The target is a UspA domain-containing protein from Alphaproteobacteria.

Target sequence: MFNKILCAVDGSEHSMRAVEKAAALALKFEGELIFLTVAKAVKMNEGLRRFMEVEHVSGQDAQYVLDSFSQEVLNEAKEIAKKVGVENIKTEVKVGPPARSIVEFADKNKVDAIVMGSRGHGDLESLLLGSVSHKVASLSKVTCVTVR

Starting minibinder and first baseline: QSPFEKTAEEFQKALDEVEKQSDKKDVVKKAKKELKKAVKAKDDKEFDKEAKNLRKAVRKASEKNKLPDDVRKKLILLQLGLLAQWQDQ

Predicted starting complex, target first:
């Protein structure tokens, strides 16, 4: 039932509560647990382009900085899951649109459930579902669990 | 804490450390002030203005205190992170 669980994380409070719940499910059902974070690709604007020109840095340096943040989010998720008792944890970073990246990763890796926070960074507190979780629920072919 | 906010916090800590070890503390304090302004920016236009001021202040602090290359490069990457992550606000 819950043999391979994908938990999408963005470092928000809701996503970290989702980490705890995904870990509990994986432990209970002795399933595999994968944490995925989706980083947005660097979009060039005039300020960023000018800074990079003046300081002689590349778009790869900018992407590297964003990827470093993604690794910190995944490390936090792993530590939470380890405290719950899960030993078999995999982590992945994807760059792209969050909802589509989550669904495509779930399909490619044949996960049987997606767990995520009901809201992420920047979502209004009044919303029951944020934009990413809403889109994932709409696009997904597998069970989606949203955690408040 | 957003990626922008985390980068801003790390930037503040790096400037605090630079200030402790610098003879020319006033130029470092100016850079810290400009960082606060950039972080408090309300829109893209204000952020672009304050980010330019921040870059100039950090460069001046680096030159006047002859900061080691690794410290100077760390400050450049922190600025790059702020600029790149502003888009996610």
């Amino acid at each position: 039932m819950f043999n391979k669980i994908l938990c999408a994380v963005d470092g928000s409070e809701h996503s970290m509560r989702a980490v705890e719940k995904a870990a509990a499910l994986a432990l209970k059902f002795e399933g595999e647990l994968i944490f995925l974070t989706v980083a947005k690709a660097v979009k060039m604007n005039e300020g960023l382009r000018r800074f990079m020109e003046v300081e002689h840095v590349s778009g790869q340096d900018a992407q590297y900085v964003l990827d470093s943040f993604s690794q910190e989010v995944l490390n936090e998720a792993k530590e939470i899951a380890k405290k719950v008792g899960v030993e078999n944890i995999k982590t992945e970073v994807k760059v792209g649109p969050p909802a589509r990246s989550i669904v495509e990763f779930a399909d490619k890796n044949k996960v049987d459930a997606i767990v995520m926070g009901s809201r992420g960074h920047g979502d209004l507190e009044s919303l029951l579902l944020g934009s990413v979780s809403h889109k994932v629920a709409s696009l997904s072919k597998v069970t989606c669990v949203t955690v408040r | 804490q957003s990626p922008f906010e985390k980068t801003a916090e790390e930037f503040q800590k790096a400037l605090d450390e630079v200030e402790k070890q610098s003879d020319k503390k006033d130029v470092v304090k100016k850079a810290k002030k400009e960082l606060k302004k950039a972080v408090k920016a309300k829109d893209d236009k204000e952020f672009d203005k304050e980010a330019k001021n921040l870059r100039k202040a950090v460069r001046k602090a680096s030159e006047k205190n002859k900061l080691p290359d690794d410290v100077r490069k760390k400050l450049i990457l922190l600025q790059l992170g702020l600029l790149a992550q502003w888009q996610d606000q």

All structures and binding changes here are computed predictions, not laboratory measurements.

## Mutant 1: L80K

Does L80K make a stronger binder, a weaker one, or neither? A far weaker one, by prediction. Leu80, on binder helix 4, nestles among target residues including Phe51, Met52 and Ala62. With lysine, no reliable complex emerges, probably because burying a charge in this oily patch is costly.

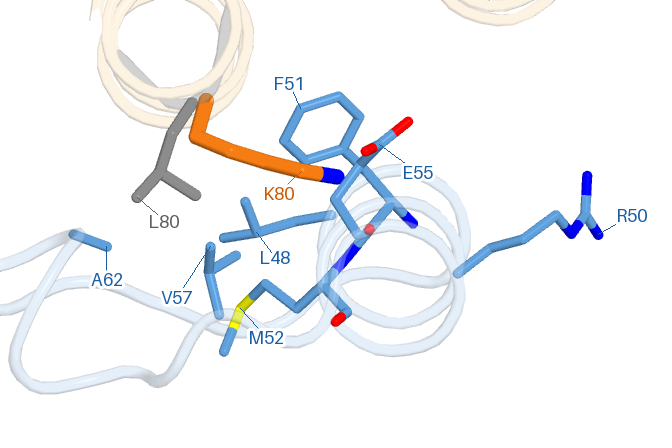
L80K overlaid on the baseline's pose, with the old side chain gray, the new one orange, and target residues including Phe51, Met52 and Ala62 blue. Only one of the repeated predictions is pictured each time, with dashes for its possible hydrogen bonds; some don't hold up in repeat predictions, and the text doesn't count them.

## Mutant 2: S2F

Would S2F be worth keeping? Not especially; predicted binding barely changes. Ser2, in a binder loop, only grazes the target, whereas phenylalanine rests against target Lys40. Other contacts come and go without net benefit, so serine stays.

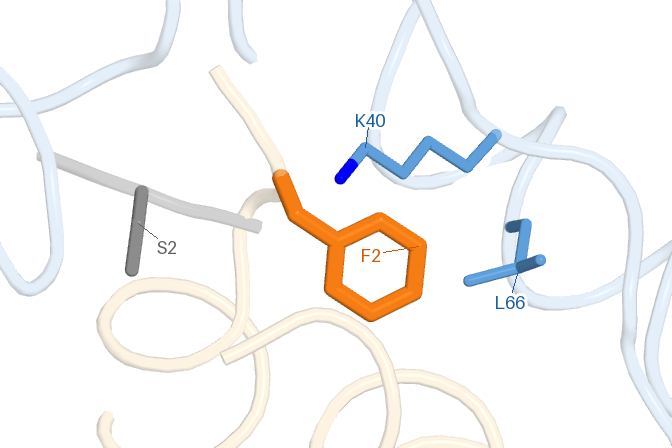
S2F near target Lys40 and Leu66, with the old binder overlaid on the new pose.

## Mutant 3: D88Q

With D88Q, does the binder hold on any differently? Yes, it is predicted to hold better, and this becomes the baseline. Near the end of helix 4, Asp88 skims target Lys40; glutamine also brushes Ala41 and Val42. Such faint contacts hardly explain the gain. Shifts elsewhere may contribute, including a new salt bridge from binder Lys73 to target Asp61.

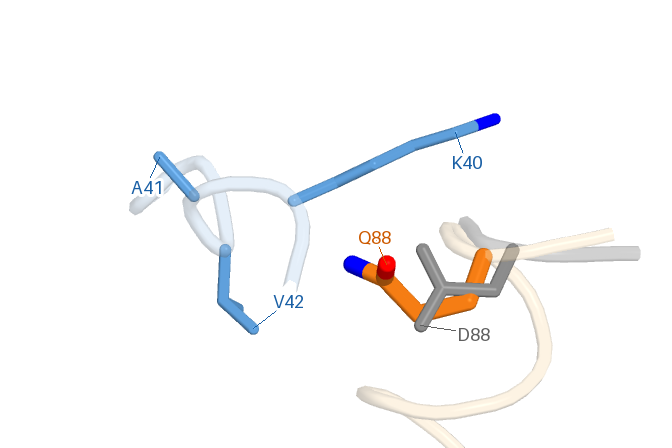
D88Q beside target Lys40, Ala41 and Val42.

## Mutant 4: Q85F

Would the Q85F mutant bind more weakly than the baseline, or more strongly? Neither; the predictions are roughly equal. On helix 4, Gln85 touches target Phe69, and phenylalanine adds Val65 and Leu66. The ring suits this nonpolar surface, but wider contact brings no clear advantage, and the baseline stands.

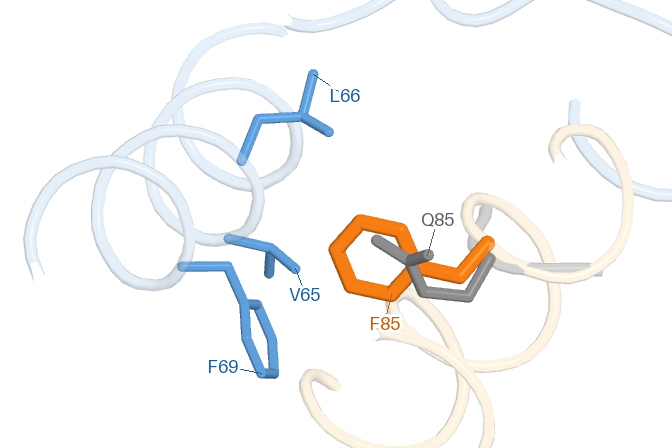
Q85F with target Val65, Leu66 and Phe69.

## Mutant 5: L80I

Does the L80I mutant retain less affinity than the baseline? Yes, far less is predicted. Binder Leu80 fits against target Phe51, Ala62 and Val65, while the mutant cannot be placed reliably. Both side chains are hydrophobic and equal in size, so shape is the likely problem: isoleucine branches closer to the backbone.

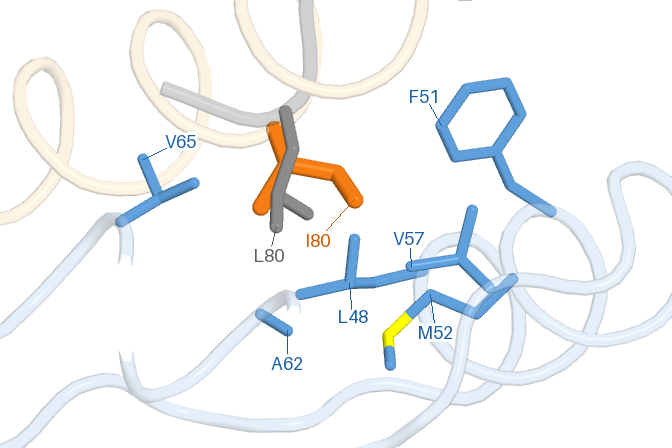
L80I among target Phe51, Met52, Ala62 and Val65.

## Mutant 6: Q87R

What does Q87R do to target engagement? It is expected to weaken it greatly. Gln87, late in helix 4, lies against target Val42 and Lys43 and hydrogen-bonds to the latter's backbone. Arginine leaves no convincing bound arrangement, perhaps because a long, positive side chain sits poorly beside that lysine.

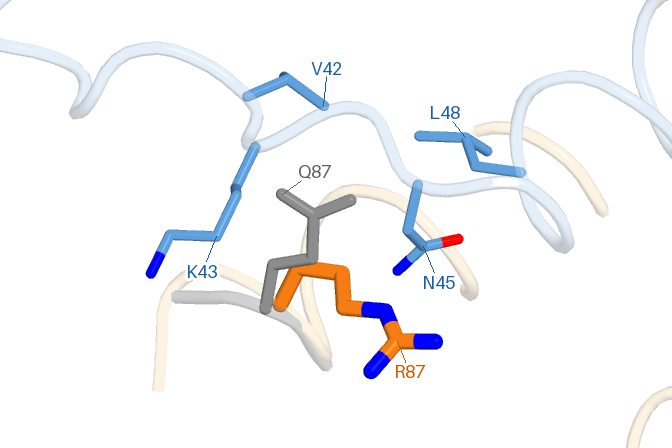
Q87R near target Val42, Lys43, Asn45 and Leu48.

## Mutant 7: L77Y

Which bin fits L77Y: stronger, weaker or unchanged? Unchanged, as modelled, so leucine stays. Leu77 on helix 4 touches target Val65. Tyrosine keeps that contact and hydrogen-bonds to target Asp61, but binder Lys73 loses its salt bridge to the same aspartate. One interaction may simply replace the other.

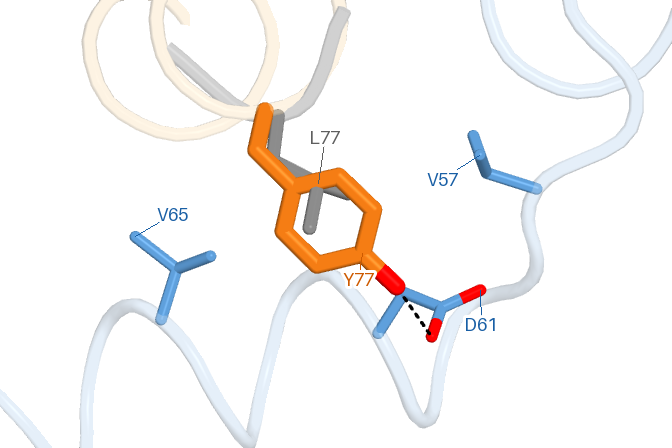
L77Y with target Val57, Asp61 and Val65.

## Mutant 8: Q87L

Is Q87L worth adopting? Not particularly; computed binding is about the same. Leucine gives up the hydrogen bond to target Lys43, keeps touching Val42, and reaches Asn45 and Leu48. Nonpolar contact plausibly makes up for the lost bond.

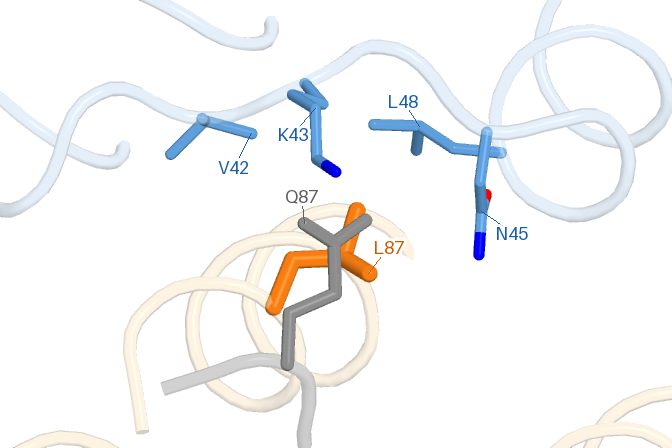
Q87L beside target Val42, Lys43, Asn45 and Leu48.

## Mutant 9: E10K and Q85F

Do E10K and Q85F together change the binder's hold? Yes, the predicted hold improves, and both swaps enter the baseline. Glu10 on helix 1 has no stable partner, whereas lysine forms a salt bridge with target Glu72. Binder position 85 trades target Phe69 for Leu66. Since Q85F alone makes little difference, the charge reversal probably drives the gain, though the two could cooperate.

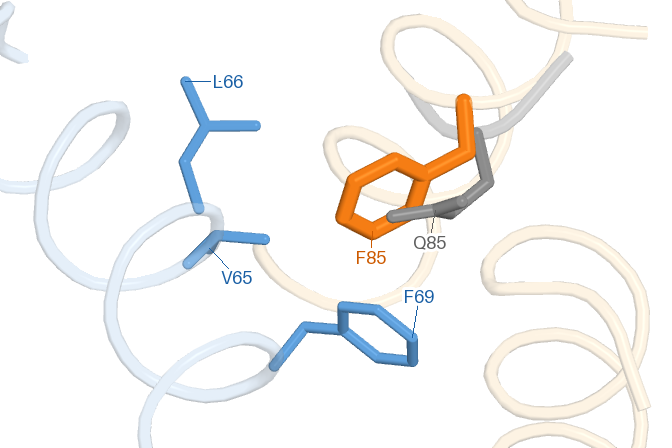
The Q85F swap of this pair, with target Val65, Leu66 and Phe69.

## Mutant 10: Q79W

Would Q79W make binding weaker or stronger? Much weaker, the prediction says. Gln79 on helix 4 leans on target Phe51, and with tryptophan no dependable complex is found. Pairing aromatic rings can be favorable, but there may be no room here for such a bulky one.

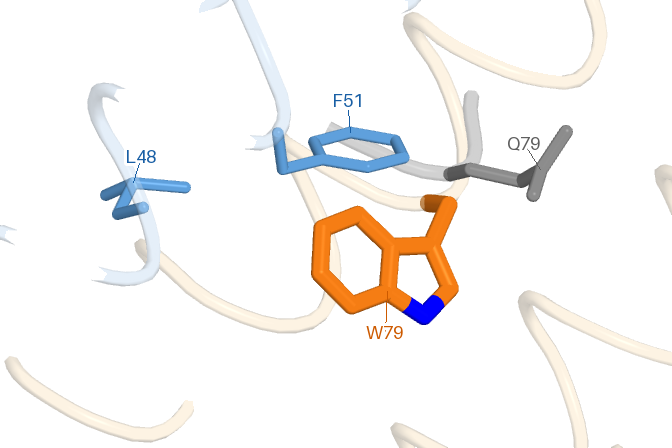
Q79W next to target Leu48 and Phe51.

## Mutant 11: P3I and L80F

Does the mutant with P3I and L80F retain less affinity? No, it is predicted to retain about the same, and neither swap is kept. On helix 1, replacing Pro3 preserves contact with target Phe69 but loses His121. Binder Phe80 keeps most of leucine's neighbors, exchanging target Val57 for Leu66. The patch apparently accepts a ring, which like leucine is unbranched at its first side-chain carbon, although the paired swaps could mask each other.

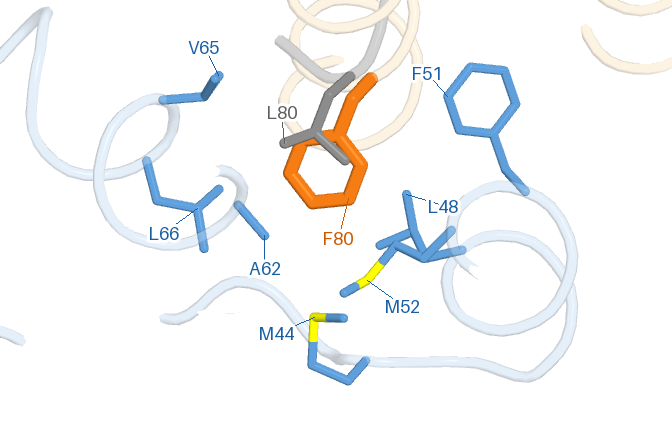
L80F among target Leu48, Phe51, Met52, Val65 and Leu66.

## Mutant 12: Q1M and F85Q

How do Q1M and F85Q affect engagement? Little change is expected, and the baseline stands. At the binder's tip, Gln1 hydrogen-bonds through its backbone to target His121, which methionine merely brushes. Restoring binder Gln85 exchanges target Leu66 for Phe69. This again suggests that a ring at position 85 is optional.

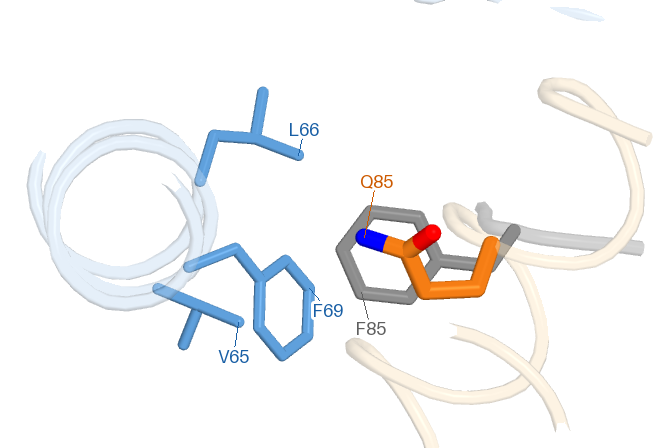
F85Q with target Val65, Leu66 and Phe69.

## Mutant 13: K73N

Does K73N belong under stronger, weaker or no change? Weaker, by prediction. Lys73 on helix 4 forms a salt bridge with target Asp61, while the shorter, neutral asparagine finds no lasting partner. Losing the charge pair without a replacement probably explains the decline.

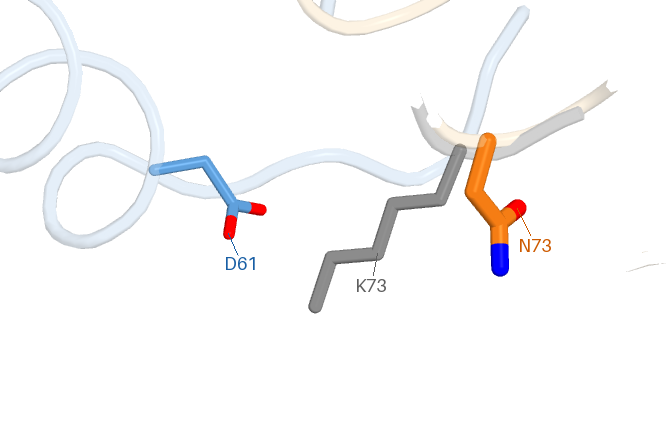
K73N beside target Asp61.

## Mutant 14: Q87N

Would Q87N earn a place in the baseline? Not really; modelled binding hardly moves. Asparagine keeps glutamine's hydrogen bond to the target Lys43 backbone and adds one to Asn45, but no longer nestles against Lys43. Binder Leu80 also loses target Val65, so gains and losses may cancel.

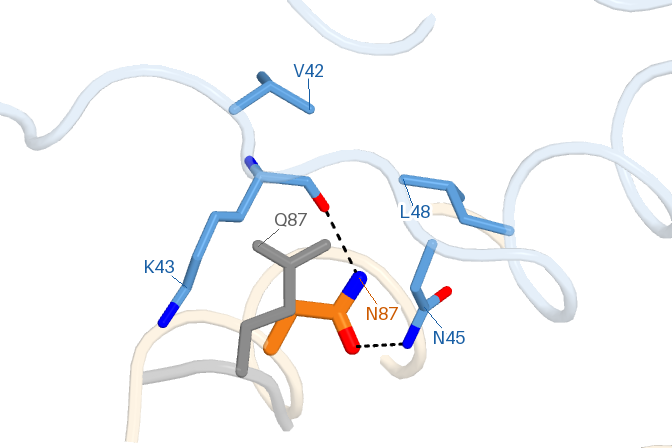
Q87N near target Val42, Lys43, Asn45 and Leu48.

## Mutant 15: A84I

With A84I swapped in, is the hold on the target any different? Yes, it is predicted to be far better, and this becomes the baseline. Ala84 on helix 4 touches only target Val42; isoleucine also reaches Ala62 and Val65. It likely fills a hydrophobic gap between the target's loop and helix. Binder Leu77 also gains contact with target Tyr64.

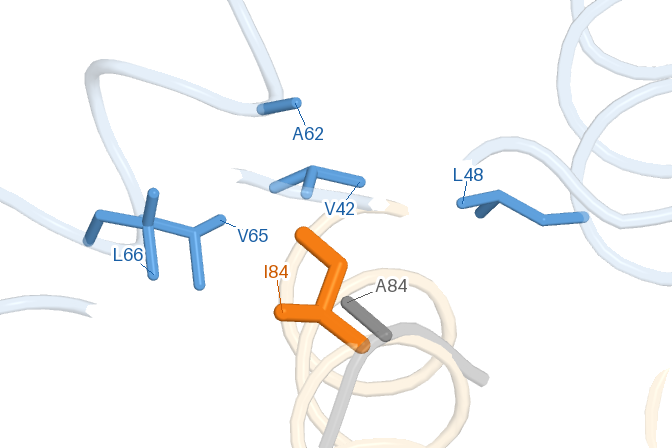
A84I among target Val42, Leu48, Ala62, Val65 and Leu66.

## Mutant 16: I84K

Would the I84K mutant bind more weakly or more strongly? Far more weakly, as computed. Binder Ile84 sits among target Val42, Ala62 and Val65, and with lysine the binder has no credible placement. Those nonpolar neighbors presumably cannot compensate for a buried charge.

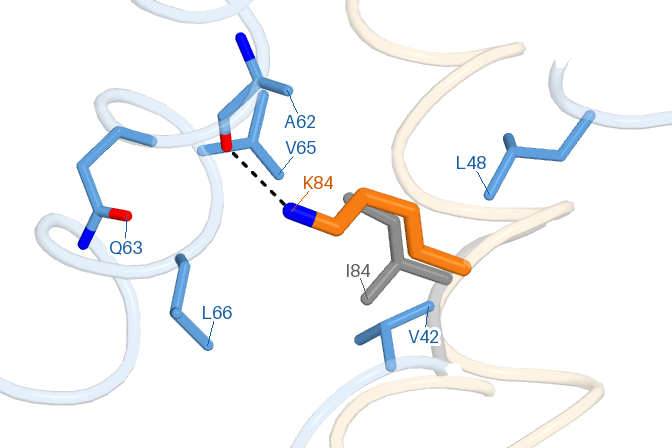
I84K among target Val42, Ala62, Val65 and Leu66.

The best design overall is mutant 15, which carries E10K, A84I, Q85F and D88Q and is predicted to bind far better than the start.

Final sequence: QSPFEKTAEKFQKALDEVEKQSDKKDVVKKAKKELKKAVKAKDDKEFDKEAKNLRKAVRKASEKNKLPDDVRKKLILLQLGLLIFWQQQ

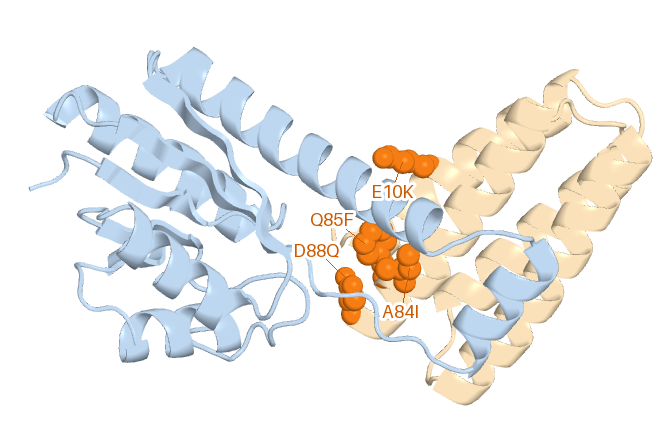
The final complex, with the target pale blue, the binder pale orange, and side chains that differ from the start as orange spheres.

Against this target, the predictions favor a well-fitted hydrophobic face on binder helix 4. Leucine at 80 meets target Phe51, Met52, Ala62 and Val65, and isoleucine at 84 spans target Val42, Ala62 and Val65, with binder Ile76, Leu77 and Leu83 alongside. Phenylalanine at 80 appears tolerated, at least together with P3I.

Around that core, they favor lysines at binder positions 10 and 73, opposite target Glu72 and Asp61, and glutamine over aspartate at binder position 88. Position 87 accepts uncharged glutamine, asparagine or leucine, while aromatic rings at 2, 77 and 85 add little. The swaps to avoid, by these predictions, are lysine at 80 or 84, isoleucine at 80, tryptophan at 79, arginine at 87 and asparagine at 73.